The starting design is a 64-residue minibinder that rests three helices against a tyrosine-type recombinase/integrase from Bacillales, possibly just one domain of that protein.

Target sequence: MRDMLIVRILFETGIRASELLNLAISDFNIGKKSILVRVSKTRAGENRTVYVTSDTINLFQDYIIEFHSSQTNIDHVFFNLSGKNKGEQMSYWGLQALIKRLNRKAEVDFTAHMFRHTCATQLNDKGISAVSLKNLLGHAHIQTTLQMYVHPSDETIRKHWEQAISHESKE

Starting binder: PPSPEARAFLARFAGLPRELRRKLIRIFRVAVEELDAEYGDDPGRAGQSVRRSARMLRLMEQYA

Structure prediction before any mutation:
């Protein structure tokens, strides 16, 4: 349950691995299907809101009930389930070991950074503004966001032009 | 038909490059297999979570 929730959040939000590990239960807004990223490597990334699907919210609720319902003082969503550090926040090395195990079993080679880059690329191709993308990813400077998209295709440019001149009742 | 939530996820998934779609399917399969091994016989909420995750995986596999 934990592994699936981690993969879904990383894919859907593109947050940093360190930001994922700092998530508290109170950071999730069930009604708005959103997550507050309170802790980030950059001031621009702090206290930003990211969004998840309803399916991920359902999985989060199932995970909390299964692993947190009998615990009184564990606020970190991802914590050590056993050993002398039981109940403590999952470490960066713990997350890397989890990703390495998934990669070995699935015979693939992904990283948390690949999810973040994929999220950025996909949202940009769907026409998100660079300012909105900067805010979602928590970039301190707009040029960091712009450098992720060196050369949009002619097809992408045409699609954005068509969207800009289309009728207002889009969807 | 898939729920609005399932459609939103699948639309983002379908837009990925094929190689990345295949990697995600493999990762999700491992995670679903682990869920099923632990909770597959649970008639309650945890078992419903397994069935929901397995249904999503089957839908994702249609784009492989």
């Amino acid at each position: 349950m934990r592994d699936m929730l981690i993969v879904r959040i990383l894919f859907e939000t593109g947050i940093r691995a360190s930001e994922l590990l700092n998530l508290a239960i109170s950071d999730f807004n069930i009604g708005k299907k959103s997550i507050l990223v309170r802790v980030s490597k950059t001031r621009a990334g702090e206290n930003r809101t990211v969004y998840v699907t309803s399916d991920t919210i359902n999985l989060f609720q199932d995970y909390i009930i299964e692993f947190h319902s009998s615990q009184t003082n564990i606020d970190h969503v991802f914590f050590n389930l056993s050993g002398k550090n039981k109940g403590e926040q999952m470490s960066y090395w713990g997350l890397q070991a989890l990703i390495k195990r998934l990669n070995r079993k699935a015979e693939v080679d992904f990283t948390a950074h690949m999810f973040r880059h994929t999220c950025a690329t996909q949202l940009n191709d769907k026409g998100i503004s660079a300012v909105s993308l900067k805010n979602l990813l928590g970039h301190a400077h707009i040029q960091t966001t712009l450098q992720m998209y060196v050369h949009p295709s002619d097809e992408t440019i045409r699609k954005h032009w068509e969207q800009a001149i289309s009728h207002e009742s889009k969807e | 038909p898939p729920s609005p939530e399932a459609r939103a996820f699948l639309a983002r998934f379908a837009g990925l490059p094929r190689e990345l779609r295949r990697k995600l399917i493999r990762i999700f399969r491992v995670a679903v297999e682990e869920l099923d091994a632990e909770y597959g016989d649970d008639p309650g909420r945890a078992g419903q979570s397994v069935r929901r995750s397995a249904r999503m995986l089957r839908l994702m596999e249609q784009y492989a």

The binder's second helix lays L24, I27 and F28 on a largely nonpolar target surface that includes M4, V7, F11, V108, F110 and F115. Its first helix reaches target F11, E12, S54 and Q122, while its third faces the acidic D62 and E66. Structures and outcomes here all come from computer prediction, and none is measured. Each step makes one or two replacements in the parent, the best design so far.

Binder Y39 touches target M1 and hydrogen-bonds to E66. Where does the Y39D variant stand relative to the parent? Level with it in predicted binding, so Y39 stays. The short aspartate has no lasting contact with the target, which suggests that the tyrosine's contacts contribute little.

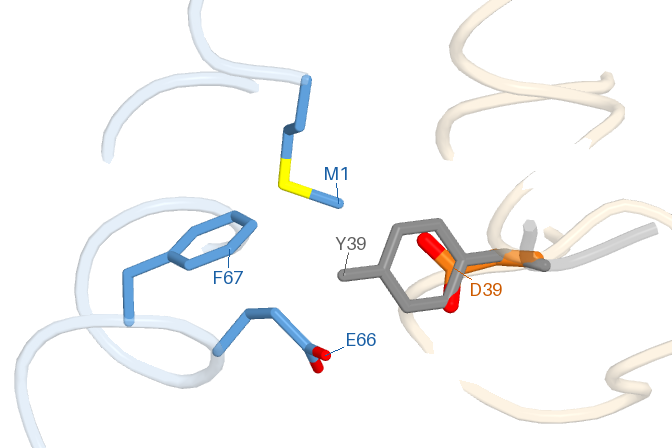
Y39D beside target M1, E66 and F67, with the old side chain in gray, the new one in orange and target residues in blue. In every panel, a dashed line is a polar contact in that particular model; the description keeps to bonds found in a majority of the models.

Binder F28 lies against target M4, V7 and R8. Would you keep the F28K variant or drop it? Drop it; predicted binding suffers badly. No reliable bound arrangement emerges, probably because a charge replaces the ring on a greasy patch, next to the positive R8.

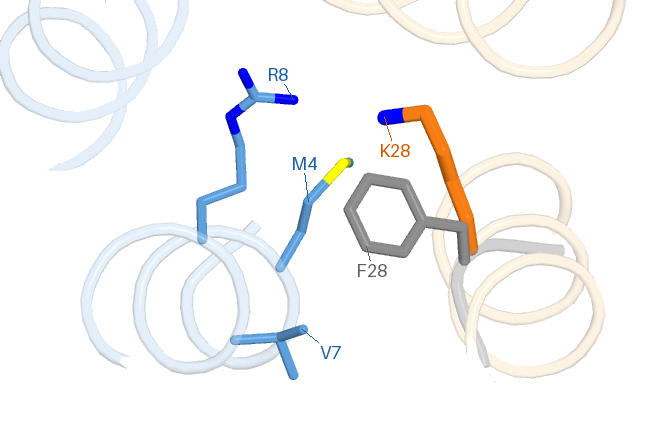
F28K with target M4, V7 and R8.

Binder K23 touches target V108 and forms a salt bridge with D109, while binder L24 meets target F11 and F115. Are K23Y and L24W together likely to reinforce the interaction? No, it is predicted to stay much as it is, and neither is kept. Y23 hydrogen-bonds to target N103 and W24 adds target V7, but losing the salt bridge and several contacts of binder R12 may offset those gains.

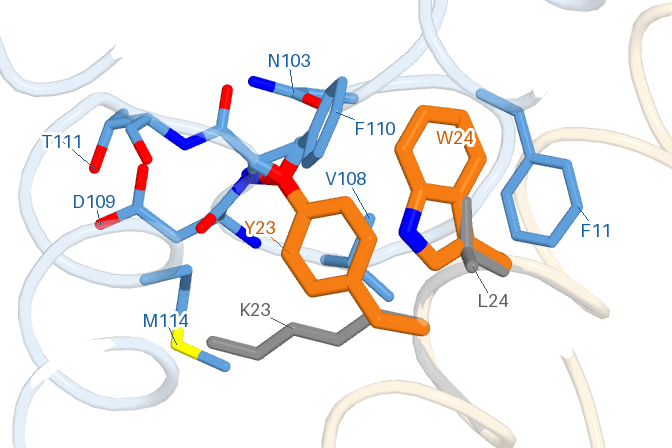
K23Y and L24W near target F11, N103, V108 and D109, with the old binder overlaid on the new pose.

Binder F9 rests on target F11 and E12, and binder R12 hydrogen-bonds to their backbone and to target Q122. What do F9Y and R12F do to the strength of the complex? Nothing notable in the prediction, so the parent stands. Y9 adds target T53, and F12 lies against target F11, Q122, L123 and K126, perhaps trading hydrogen bonds for packing of similar worth.

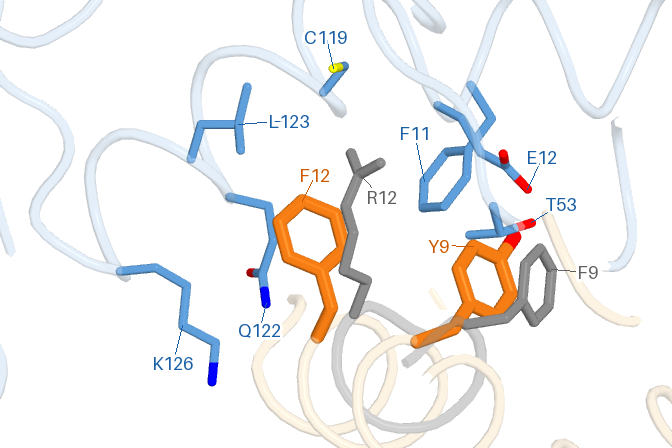
F9Y and R12F among target F11, E12, T53, Q122, L123 and K126.

Binder E5 leans on target S54. Does E5D weaken the interaction? No, the modelled interaction tightens, and E5D is carried forward. The aspartate forms a salt bridge with target K33, touches T53 and hydrogen-bonds to both the side chain and backbone of S54. Being one carbon shorter seems to put the same charge in a better place.

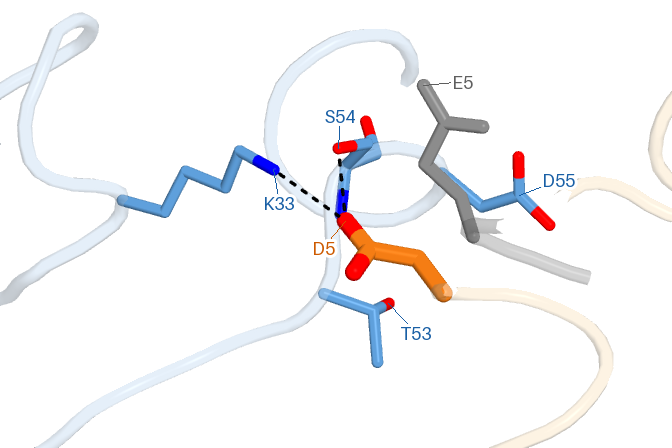
E5D beside target K33, T53, S54 and D55.

Binder L16, in a loop, contacts target F11, T118 and Q122. Where does L16E stand against the new parent? Behind it in predicted binding. Glutamate still reaches F11 and T118 and hydrogen-bonds to Q122, but that probably does not repay the cost of partly burying a charge.

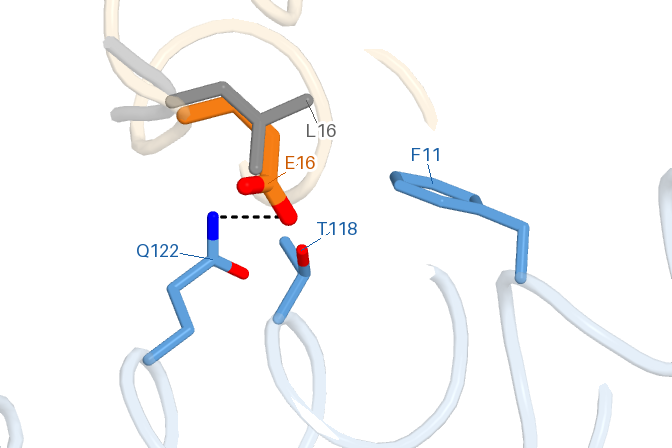
L16E with target F11, T118 and Q122.

Binder M56 only grazes target R8 and D55. Would you keep M56E or drop it? Drop it; computed binding suffers. The glutamate gains a salt bridge with R8 but sits near the negative D55, and the repulsion may outweigh the attraction.

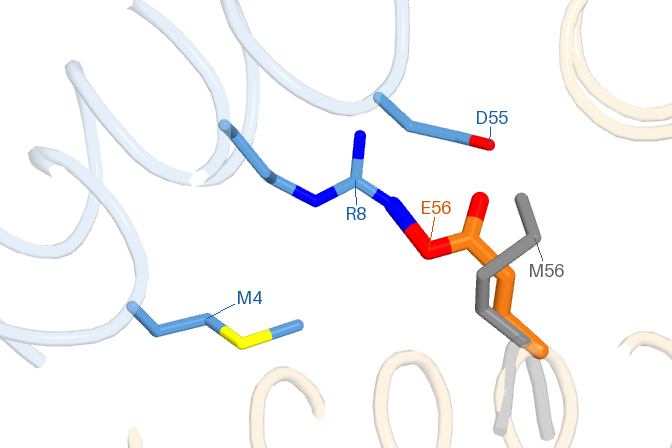
M56E near target M4, R8 and D55.

Binder R12 hydrogen-bonds to target Q122 and the backbone of F11 and E12. Is R12M likely to reinforce the interaction? No, it is expected to remain about the same, and arginine stays. Methionine simply rests against F11 and E12, so those hydrogen bonds appear replaceable by nonpolar contact.

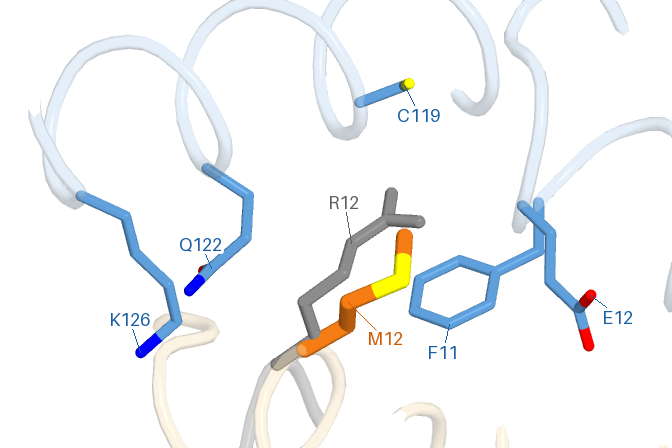
R12M with target F11, E12 and Q122.

What does M56S, in place of the binder methionine that brushes target R8 and D55, do to the strength of the complex? Nothing notable is predicted, and it is set aside. Serine hydrogen-bonds to R8 without bringing a charge near D55, consistent with charge being the trouble in M56E.

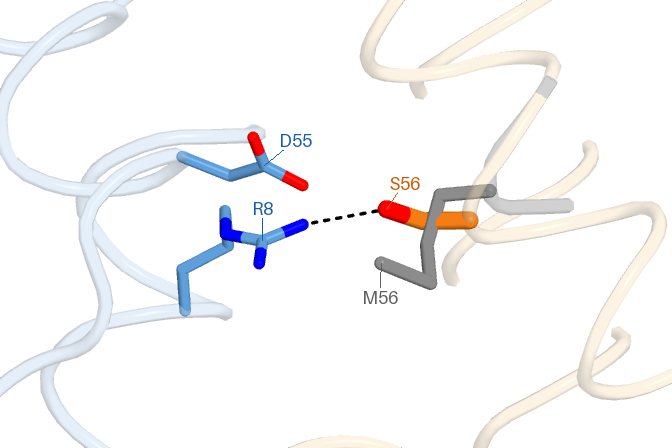
M56S beside target R8 and D55.

Binder R26 lies across target A106 and V108. Does R26K weaken the interaction? No, the modelled interaction is essentially unaffected, and the parent is retained. Lysine touches only V108, so the contact with A106 seems dispensable.

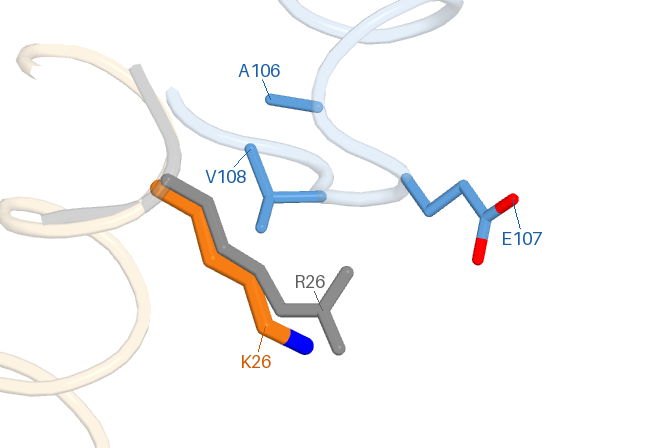
R26K with target A106, E107 and V108.

With binder R26 on target A106 and V108, and binder L35 on target M1, where does a variant carrying R26F and L35P stand? Behind the parent in computed binding. F26 keeps both partners, while P35 leaves M1 and only skims target D3. Proline may disturb the second helix, though neither replacement is tested alone.

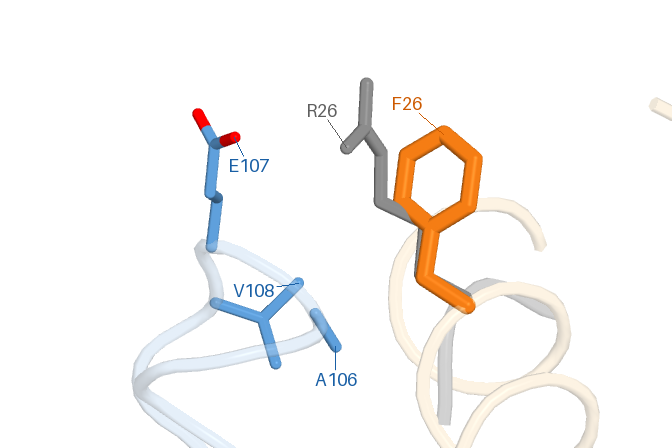
R26F beside target A106, E107 and V108.

Binder F13 makes only glancing contact with target F11. Would you keep F13Y or drop it? Keep it; predicted binding improves, making this the parent. Tyrosine touches F11 just as lightly, and although binder S49 gains a hydrogen bond to target D62 elsewhere, the contacts do not readily explain the gain.

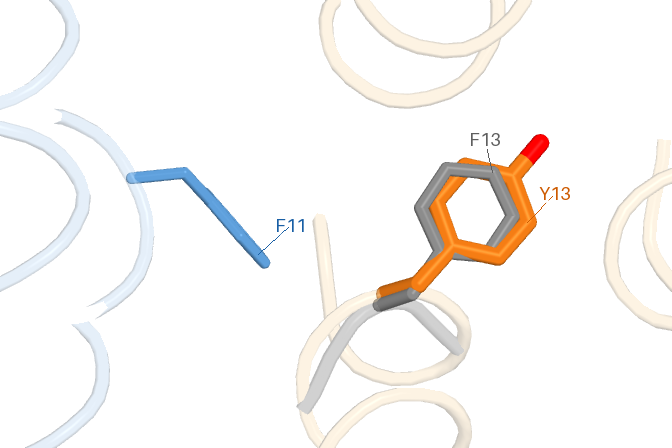
F13Y next to target F11.

Binder K23 now lies along target V108 and F110 and pairs with D109. Is K23L likely to reinforce the interaction? No, it is predicted to undermine it. Leucine adds target F115 but gives up the salt bridge. That charge pair probably helps, although its loss is tolerated when K23Y and L24W supply other contacts.

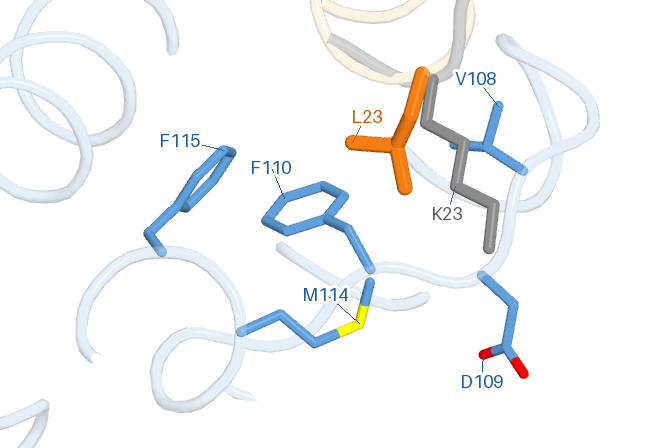
K23L among target V108, D109, F110 and F115.

Binder A11 has no consistent target partner, while binder R12 still hydrogen-bonds to target F11, E12 and Q122. What do A11L and R12F do to the strength of the complex? They strengthen it in the prediction, and both join the parent. L11 also lacks a steady partner, but F12 settles on target F115 and C119, and binder P17 and L20 gain contact with target T118. This new packing may explain the gain, but R12F makes no clear difference in its earlier pairing with F9Y, so neither replacement can take sole credit.

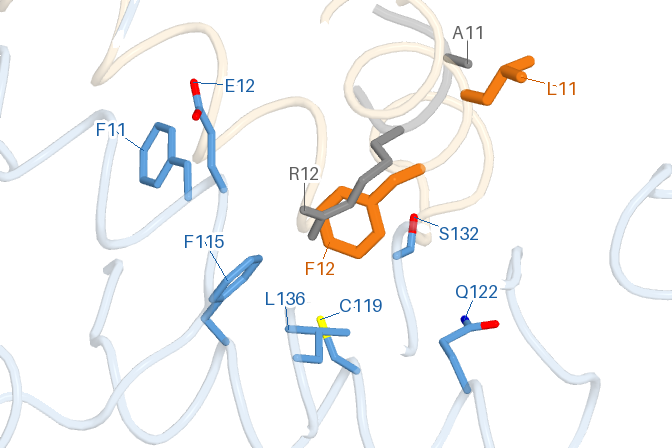
A11L and R12F near target F11, F115, C119 and Q122.

Binder F9 sits on target F11 and E12. Does F9R weaken the interaction? Yes, the predicted weakening is large. Arginine keeps both neighbors and adds target T53, but binder F12 moves off target F115 and C119 toward Q122 and K126. Since tyrosine is tolerated here in an earlier pair, an aromatic ring may help seat the first helix.

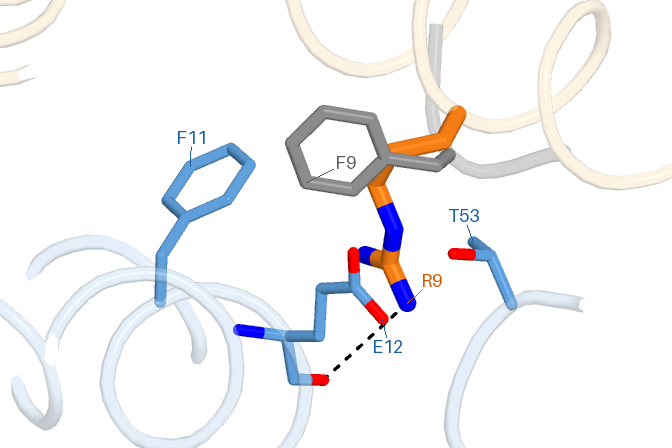
F9R with target F11, E12 and T53.

Binder L24 nestles among target F11, F110 and F115, and binder L35 covers target M1 and M4. Where does the variant with L24F and L35R stand? Far behind the parent in predicted binding. F24 adds target V7, R35 loses M4, and the binder shifts, its F12 leaving target F115 and C119. Crowding at 24 or charge at 35 could be responsible, though the earlier tolerance of W24 argues against size alone.

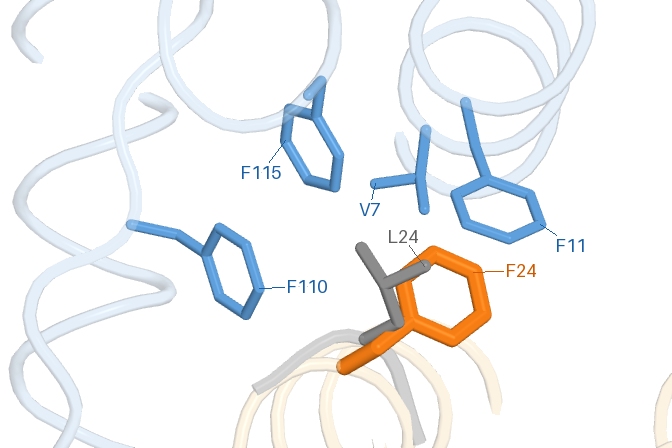
L24F among target V7, F11, F110 and F115.

Binder R45 forms a salt bridge with target D62. Would you keep R45L or drop it? Either would do; predicted binding hardly shifts, and the parent stays. Leucine only brushes target D62 and I65, suggesting that this salt bridge carries little weight.

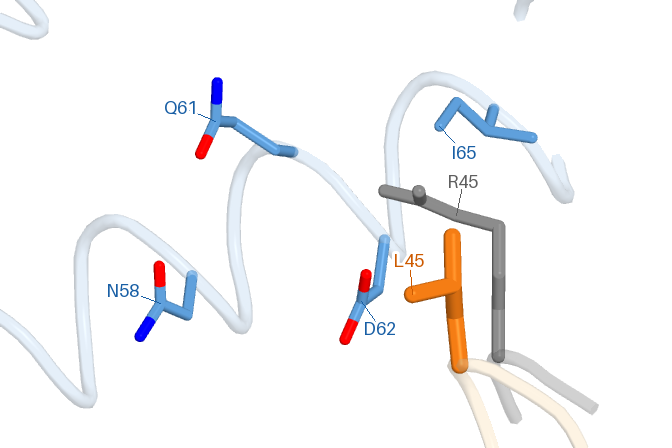
R45L near target N58, Q61, D62 and I65.

Binder F9 contacts target F11 and E12, and binder R52 lies against target D55 and N58. Are F9K and R52M likely to reinforce the interaction? No, they are predicted to undermine it severely. K9 adds target T53, M52 retains only D55, and binder F12 again leaves target F115 and C119. The resemblance to F9R points toward position 9, but R52M may share the blame.

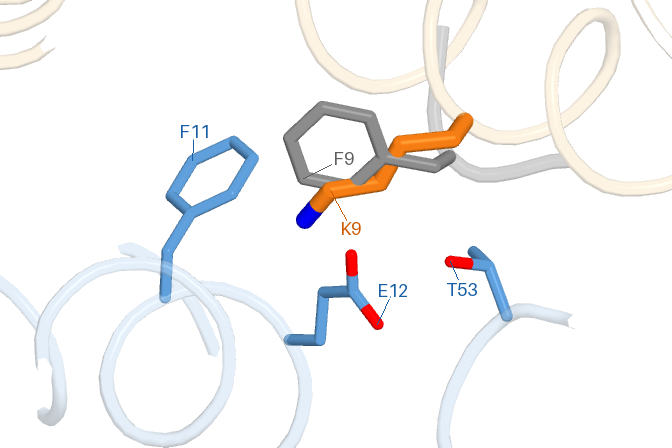
F9K with target F11, E12 and T53.

The best design overall carries E5D, A11L, R12F and F13Y. Its interface is confidently modelled, and its predicted binding is far better than that of the start.

Final binder: PPSPDARAFLLFYAGLPRELRRKLIRIFRVAVEELDAEYGDDPGRAGQSVRRSARMLRLMEQYA

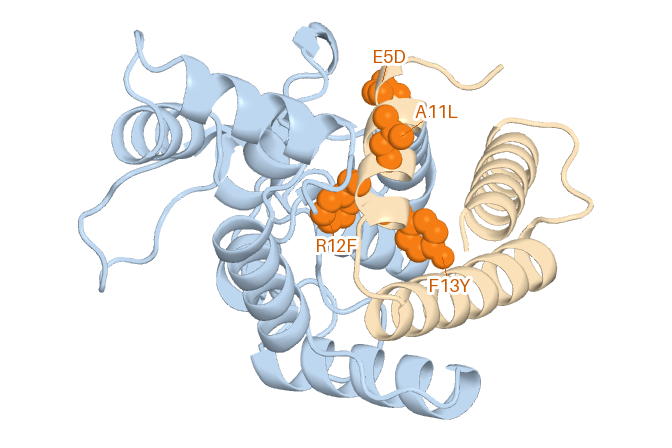
The whole final complex, with the target in pale blue, the binder in pale orange and side chains that differ from the start as orange spheres.

The predictions favor a binder that covers the target's nonpolar surface around M4, V7, F11, F110 and F115. That means aromatic rings at binder positions 9 and 28 and a nonpolar loop residue at 16. Binder L24, I27 and L35 complete this face, though none is tested alone. Phenylalanine at 12 is favored in company with leucine at 11, and tyrosine is preferred at 13 for reasons the contacts leave unclear.

Around that core, the predictions favor a short acidic side chain at binder position 5 for target K33 and S54, and lysine over leucine at 23, opposite target D109. Binder positions 26, 39, 45 and 56 allow some variation. The changes to avoid are a positive charge at 9 or 28, glutamate at 16 or 56 and, less certainly, proline or arginine at 35.